# Designing a minibinder for a CDGSH iron-binding domain

How can a small helical protein cover exposed hydrophobic side chains while accommodating the charges and backbone groups around them? That is the problem posed by this site on an iron-binding zinc finger CDGSH type domain-containing protein, where strands rich in valine and methionine meet polar loops.

Target: MNDNQKPMVVFDSYGPFMVVGAPKCYNSIGKEIELGPVTALCRCGKSENKPYCDGTHSKVGFSGMKEPDRREDKVIEFKGKEITIFDNRGVCSADGACVRESPEVFQKDLKPAWIFPDNGSVRKTIETIEKCPSGALSYKIGIQRIQNLEREPAIKIAKNGPLEFVGGIKLIDDQGSKPESMEHYTLCRCGSSKNKPFCDNSHKKSEFTDDKN

Starting binder, 71 residues: SSLSDEEWDELREAIKEIAEIVKEMGGDTEFIDVEKGIIGGIIPDPEDITEPDLRFVKLLAKALKENRDEN

Computed backbone of the complex, before any changes:
Amino acid sequence: MNDNQKPMVVFDSYGPFMVVGAPKCYNSIGKEIELGPVTALCRCGKSENKPYCDGTHSKVGFSGMKEPDRREDKVIEFKGKEITIFDNRGVCSADGACVRESPEVFQKDLKPAWIFPDNGSVRKTIETIEKCPSGALSYKIGIQRIQNLEREPAIKIAKNGPLEFVGGIKLIDDQGSKPESMEHYTLCRCGSSKNKPFCDNSHKKSEFTDDKN
Amino acid sequence: SSLSDEEWDELREAIKEIAEIVKEMGGDTEFIDVEKGIIGGIIPDPEDITEPDLRFVKLLAKALKENRDEN
Repeated sequence: MNDNQKPMVVFDSYGPFMVVGAPKCYNSIGKEIELGPVTALCRCGKSENKPYCDGTHSKVGFSGMKEPDRREDKVIEFKGKEITIFDNRGVCSADGACVRESPEVFQKDLKPAWIFPDNGSVRKTIETIEKCPSGALSYKIGIQRIQNLEREPAIKIAKNGPLEFVGGIKLIDDQGSKPESMEHYTLCRCGSSKNKPFCDNSHKKSEFTDDKN
Repeated sequence: SSLSDEEWDELREAIKEIAEIVKEMGGDTEFIDVEKGIIGGIIPDPEDITEPDLRFVKLLAKALKENRDEN
């Protein structure tokens, strides 16, 4: 028996996320749930059996295609004296931790520059960045860019929000999609992201709900 | 269904591969019926299966095989 199969998520442009290898999984109320060796998770937002796929994606004509008016999937650099912060707005799940935890550094209402690396301590800023579920934020001290955390593979289903993957779960789709961080990323399950498969905060504007499963 | 006889053969072969790998992983395969072309809860019932469903099943089978072979 090959019970050390590495977990992965496999999908195409039109079907559910197929999770392989039964990684630990926590539902939208924080309860651990047991996945089978191959489990289908909803990405269309319309399953009546969330978080699981029930075939509704076919009935609603779900499309996993990226939209042309999406935020750029591109890294922008914000240089400071001691720390440089990188941000990819295209994959930001809008968890909000950065603005809440370090509002002096991450200033929600300012544009086009909203990140001010010198306004907070380096250590607190790093702690805040490491809470980013999507891998949208990373940092550099000196010449070394730091994106990785060492964690066991798991899927955390965000309340009214995306699937949060941690621990380096391999992602395979039919379009060669690459998350900004291979160690942690967030996948759209509301059906509304313009940058599928990645969460782009559309679940809030579409008023997607799943807070009881 | 809209699949040709050849496409049905491809579907059944891919589902068979998936079932074999699920068993190797220690899972039961009650949700799979290779001859009827069923993967319960994942693809439509046989009368509704389309070519995109075939492509997806083949992608899944390929991914499972490659993951097994890499270990």

All structures and outcomes here are computed, and none has been tested in the laboratory. Each mutant is made from, and compared with, the best design so far.

## Helix 2 and the target's strands

Problem: Binder Asn67, on helix 2, hydrogen-bonds to target Gln5 and the Lys6 backbone and rests against Met8. Where does p.Asn67Glu stand in predicted binding?

Solution: Far behind the starting design. No reliable pose emerges, so contacts cannot explain why, though glutamate does lack asparagine's side-chain hydrogen-bond donor.

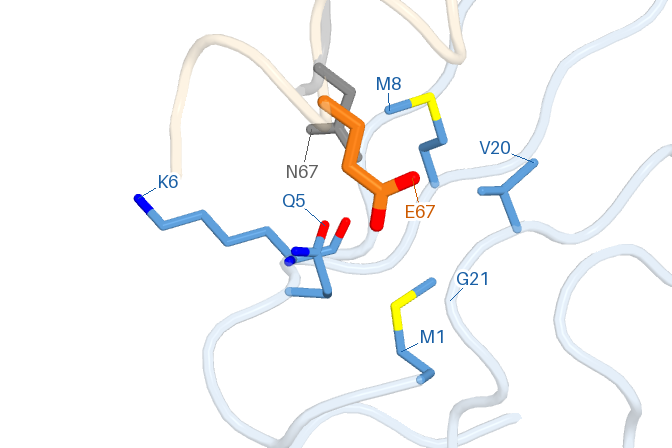
The p.Asn67Glu edit near target Gln5, Lys6 and Met8, with the old side chain gray, the new one orange and target residues blue. Throughout, dashed lines are the polar contacts of just the one model drawn; some don't hold up in repeat predictions, and the text doesn't count them.

Problem: Binder loop residue Gly41 grazes target Cys53, while Ala63 meets target Met8 and Val10. How do p.Gly41Met, p.Ala63Val and p.Asn67Glu fare together?

Solution: They probably underperform. Met41 reaches target Cys53 and Asp54, and Val63 adds Ile172, but the hydrogen bond to Gln5 disappears, as does binder Glu70's salt bridge with target Lys170. The polar losses may outweigh the added packing.

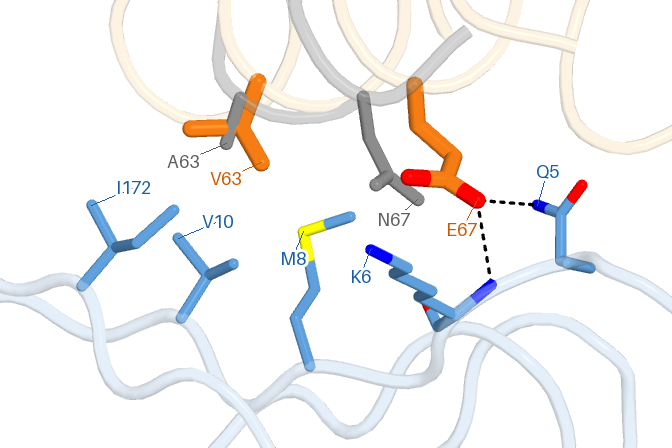
The p.Asn67Glu and p.Ala63Val edits near target Gln5, Met8, Val10 and Ile172.

Problem: True or false: replacing the same hydrogen-bonding amide through p.Asn67Val improves predicted binding.

Solution: False, it underperforms. Val67 still touches target Met8 but loses both hydrogen bonds, suggesting that hydrophobic contact cannot substitute for the amide.

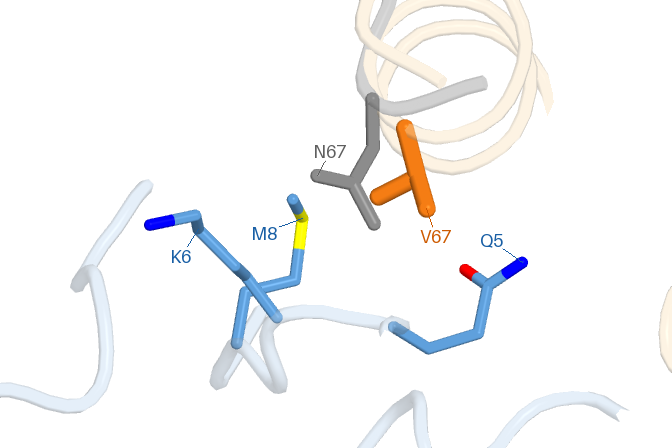
The p.Asn67Val edit beside target Gln5, Lys6 and Met8.

Problem: Binder Leu59, on helix 2, lies against target Val10. Does p.Leu59Phe gain or lose predicted affinity?

Solution: It gains, becoming the best design so far. Phe59 keeps target Val10 and adds Phe11, Asp173 and Asp174, while neighbouring contacts rearrange. The broad ring probably covers surface that leucine cannot reach.

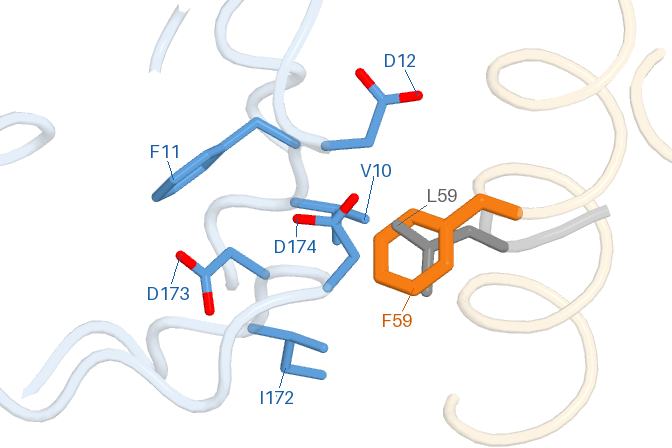
The p.Leu59Phe edit among target Val10, Phe11, Asp173 and Asp174.

Problem: On helix 2, Asp53 hydrogen-bonds to target Ser58, Arg55 brushes target Asp12 and Tyr14, and Leu64 contacts target Val20 and Val38. Could p.Asp53Glu, p.Arg55Ile and p.Leu64Ile tighten the modelled hold?

Solution: No, it loosens. Glu53 and Ile55 find no lasting partner. Ile64 trades target Val38 for Met8 and a backbone hydrogen bond to Gln5. No single edit can be blamed.

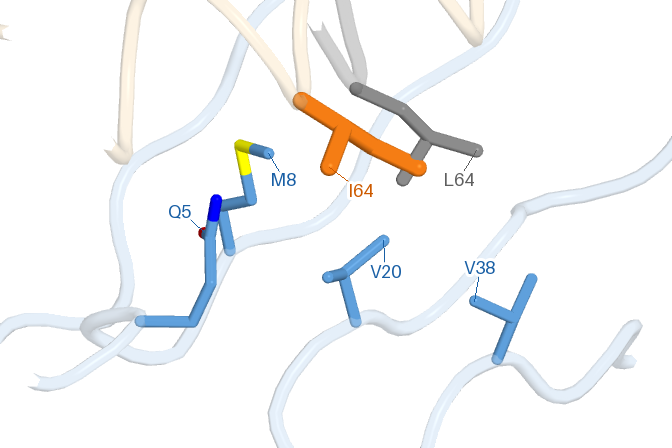
The p.Leu64Ile edit near target Gln5, Met8, Val20 and Val38.

## Around target Pro16 and Met18

Problem: On helix 2, Phe56 covers target Asp12, Gly15, Pro16 and Met18, Leu60 touches Met18, and Glu70 pairs with target Lys170. Where do p.Phe56Arg, p.Leu60Arg and p.Glu70Ala leave predicted binding?

Solution: Far behind. Both arginines form salt bridges with target Asp12, but the ring's packing on Gly15, Pro16 and Met18 goes, along with the Lys170 pairing. Crowding charges onto a largely nonpolar patch may cost more than the bridges repay.

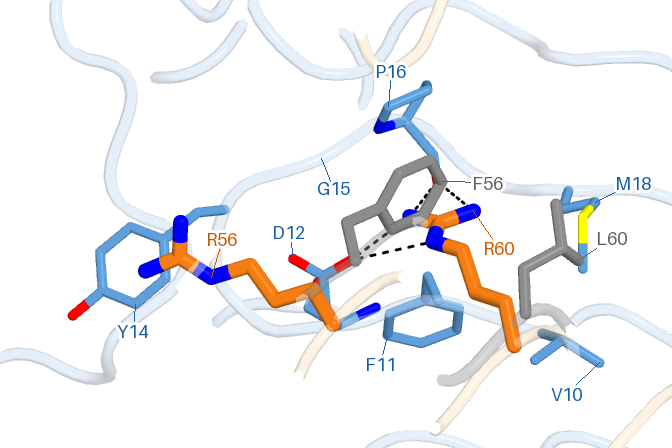
The p.Phe56Arg and p.Leu60Arg edits around target Asp12, Pro16 and Met18.

Problem: Evaluate p.Phe56Leu, p.Leu64Asn and p.Glu70Asp, which alter the ring over target Pro16, the leucine against Val20 and the partner of Lys170.

Solution: They probably underperform by a wide margin. Without a dependable pose the cause is uncertain, though weakening two hydrophobic contacts at once is plausible.

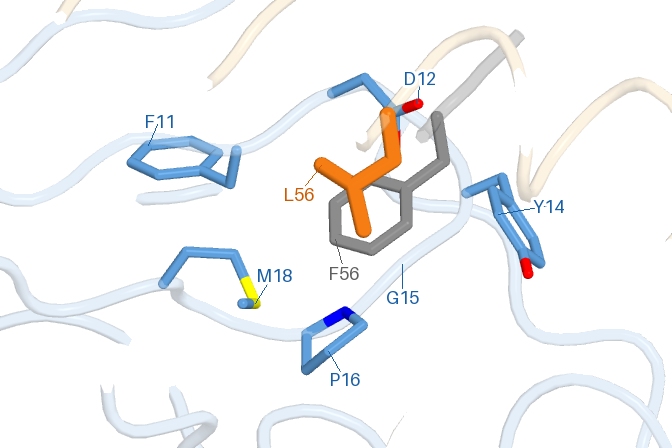
The p.Phe56Leu edit near target Asp12, Pro16 and Met18.

Problem: Binder Leu60 rests on target Met18. True or false: p.Leu60Tyr improves predicted binding.

Solution: False, it underperforms. Tyr60 adds target Val10, Phe11 and Pro16, including a hydrogen bond to the Pro16 backbone. Those gains do not explain the decline; perhaps a larger, more polar side chain fits poorly.

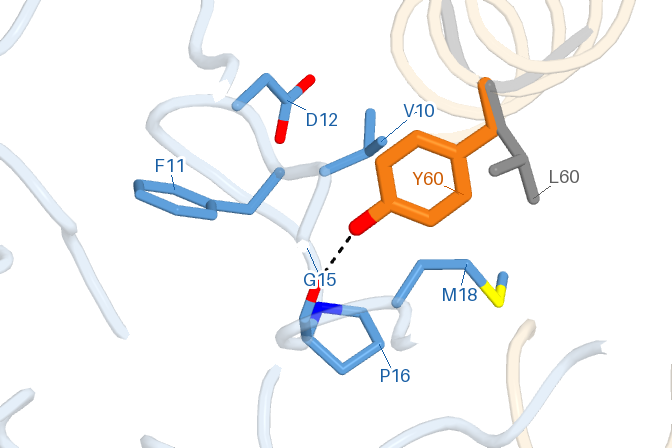
The p.Leu60Tyr edit among target Val10, Phe11, Pro16 and Met18.

## Helix 2 and the binder's tail

Problem: The binder's terminal Asn71 only skims target Lys6. Does p.Asn71Trp gain or lose predicted affinity?

Solution: Neither, so Asn71 stays. Trp71 lies against target Gln5, Met8 and Val20, but contacts from a presumably mobile chain end may be worth little.

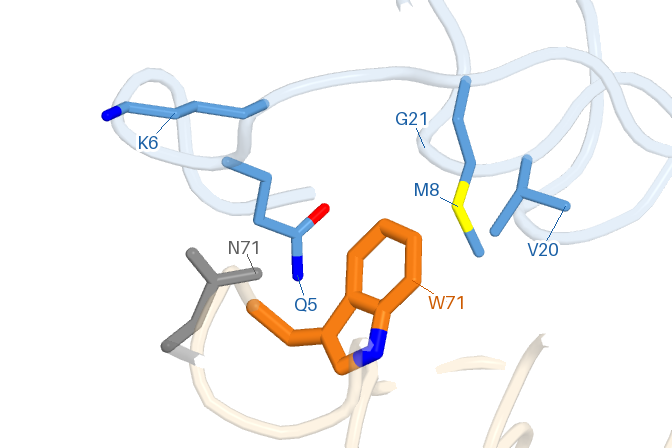
The p.Asn71Trp edit near target Gln5, Met8 and Val20, with the old binder superimposed on the new pose.

Problem: In the best design so far, Asn67 simply rests against target Met8. Could p.Asn67Leu tighten the modelled hold?

Solution: No, it is far looser. Leu67 also touches target Met8, so contacts leave the drop unexplained. With glutamate and valine also faring poorly, a small neutral amide seems preferred.

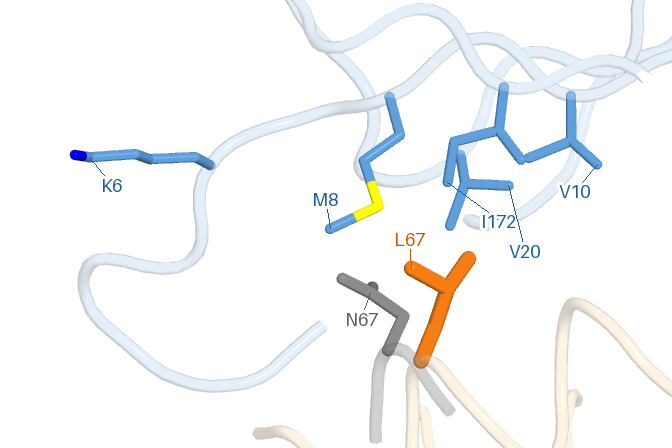
The p.Asn67Leu edit near target Lys6 and Met8.

Problem: Where does p.Asn71Glu, replacing the amide that skims target Lys6, stand in predicted binding?

Solution: About level, and it is not kept. Glu71 likewise only brushes the lysine, so its charge probably contributes little.

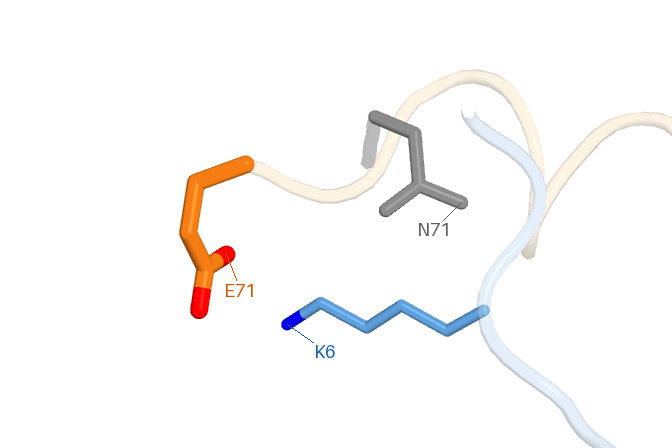
The p.Asn71Glu edit beside target Lys6, with the old binder superimposed on the new pose.

Problem: Binder Phe59 spans target Val10, Phe11, Asp173 and Asp174. Evaluate p.Phe59Arg.

Solution: It probably underperforms severely. Arg59 retains only target Val10 and Asp174 and forms no salt bridge. Despite the nearby acids, this spot appears to favor a hydrophobic ring.

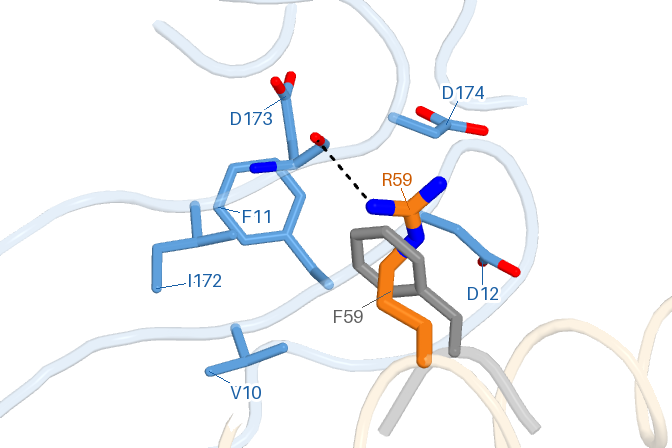
The p.Phe59Arg edit among target Val10, Phe11, Asp173 and Asp174.

Problem: True or false: p.Asn71Asp, at the same light contact with target Lys6, improves predicted binding.

Solution: False, the two roughly tie, and Asn71 remains. Asp71 does form a salt bridge with the lysine, but an exposed ion pair may barely repay the water it displaces.

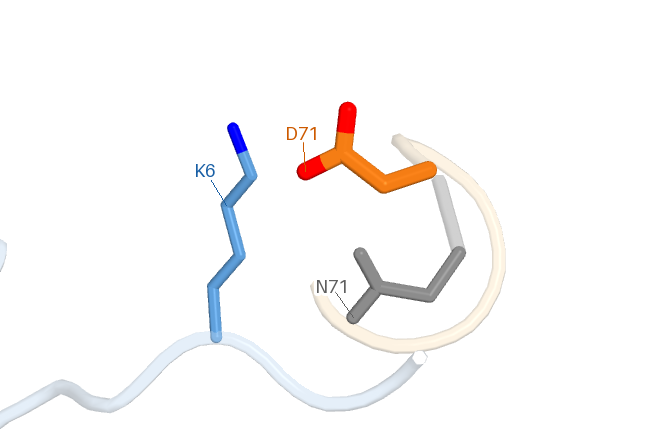
The p.Asn71Asp edit beside target Lys6.

## The connecting loop and the interface rim

Problem: In the binder's loop, Pro44 touches target Ser58 and Thr50 has no stable partner, while Pro52 on helix 2 grazes target Asp12. Do p.Pro44Lys, p.Thr50Ser and p.Pro52Lys gain or lose predicted affinity?

Solution: They gain, and all three carry forward. Lys44 contacts target Asp54 and hydrogen-bonds to its backbone. Lys52 and binder Asp53 settle against target Tyr14, which Ser50 brushes. A better-engaged rim may be responsible, but the credit cannot be divided.

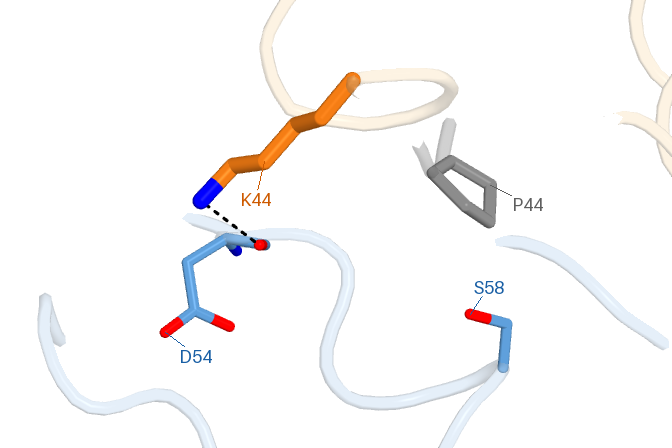
The p.Pro44Lys edit near target Asp54 and Ser58.

Problem: Binder Glu70 forms a salt bridge with target Lys170. Could p.Glu70Asp tighten the modelled hold?

Solution: No, it stays similar, and Glu70 is retained. The shorter acid preserves the bridge, suggesting that this edit was not the main trouble when combined with p.Phe56Leu and p.Leu64Asn.

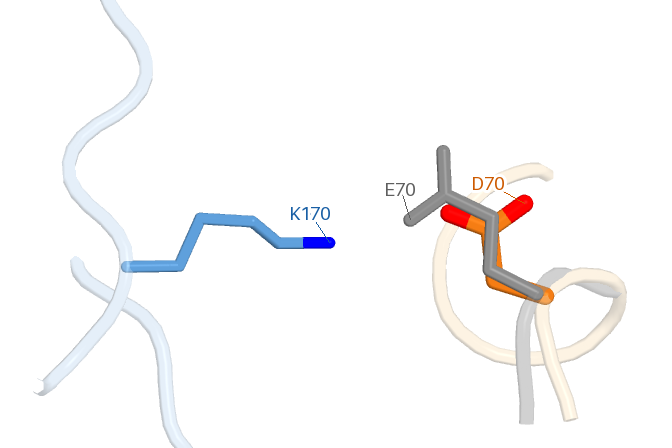
The p.Glu70Asp edit beside target Lys170.

Problem: Binder Gly41 now makes a backbone-to-backbone hydrogen bond with target Gly55. Where does p.Gly41Pro stand in predicted binding?

Solution: Ahead, becoming the best design so far. Pro41 gives up that bond and nestles against target Cys53 and Asp54. Methionine reached the same residues in an unsuccessful combination, but proline may also stiffen the loop in a useful shape.

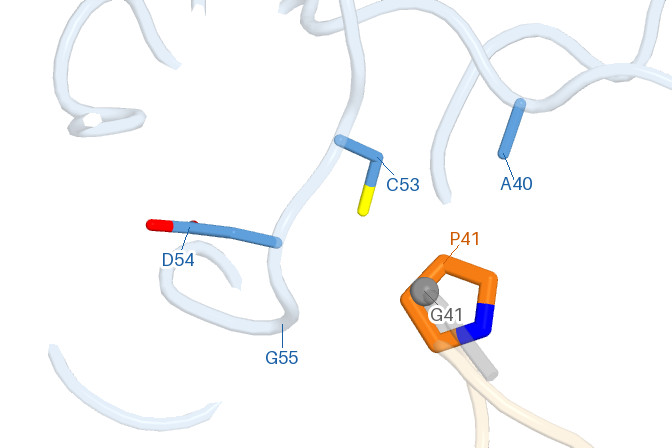
The p.Gly41Pro edit near target Cys53, Asp54 and Gly55.

Problem: Binder loop residue Lys36 has no persistent target contact. Evaluate p.Lys36Asn.

Solution: It probably matches the best design so far and is not kept. Asn36 is equally unengaged, and binder Asn71's loss of a hydrogen bond to the target Asn4 backbone has little apparent effect.

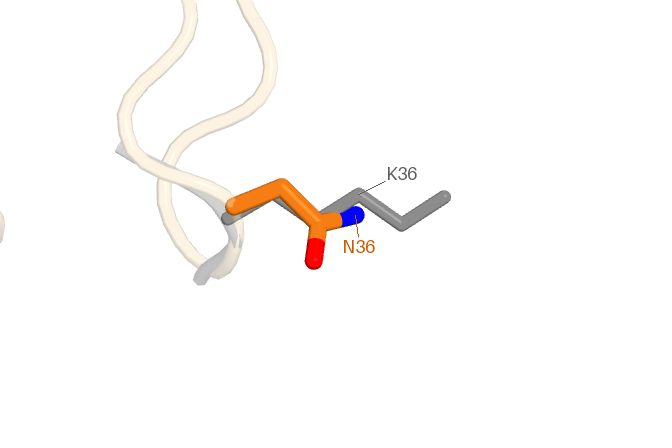
The p.Lys36Asn edit, with no target residue close enough to draw.

## What this target wants

The overall best carries p.Gly41Pro, p.Pro44Lys, p.Thr50Ser, p.Pro52Lys and p.Leu59Phe. It is predicted to bind far better than the starting design, with a confidently modelled interface.

Final binder: SSLSDEEWDELREAIKEIAEIVKEMGGDTEFIDVEKGIIGPIIKDPEDISEKDLRFVKFLAKALKENRDEN

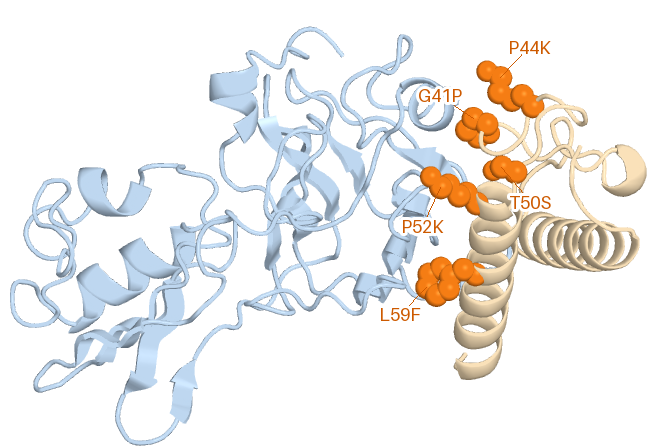
The final complex, with the target pale blue, the binder pale orange and side chains that differ from the start as orange spheres.

The predictions favor a hydrophobic face on helix 2. Phe59 spreads over target Val10, Phe11 and Ile172, and Leu60 meets Val10 and Met18. Phe56 covers target Pro16 and Met18, and Leu64 meets Val20, although these two binder positions were changed only in combinations.

At the edges, they favor Asn67, whose amide serves target Gln5 and the Lys6 backbone, and accept either acid at binder position 70 opposite Lys170. In the loop region they favor Pro41 against target Cys53 and Asp54 and, as a group, Lys44, Ser50 and Lys52 near target Asp54 and Tyr14. Binder positions 36 and 71 tolerate the changes tried.

They argue against arginine on the hydrophobic face, tyrosine at binder position 60, and acidic or aliphatic replacements for Asn67. Extra contacts or salt bridges alone do not ensure better predicted binding.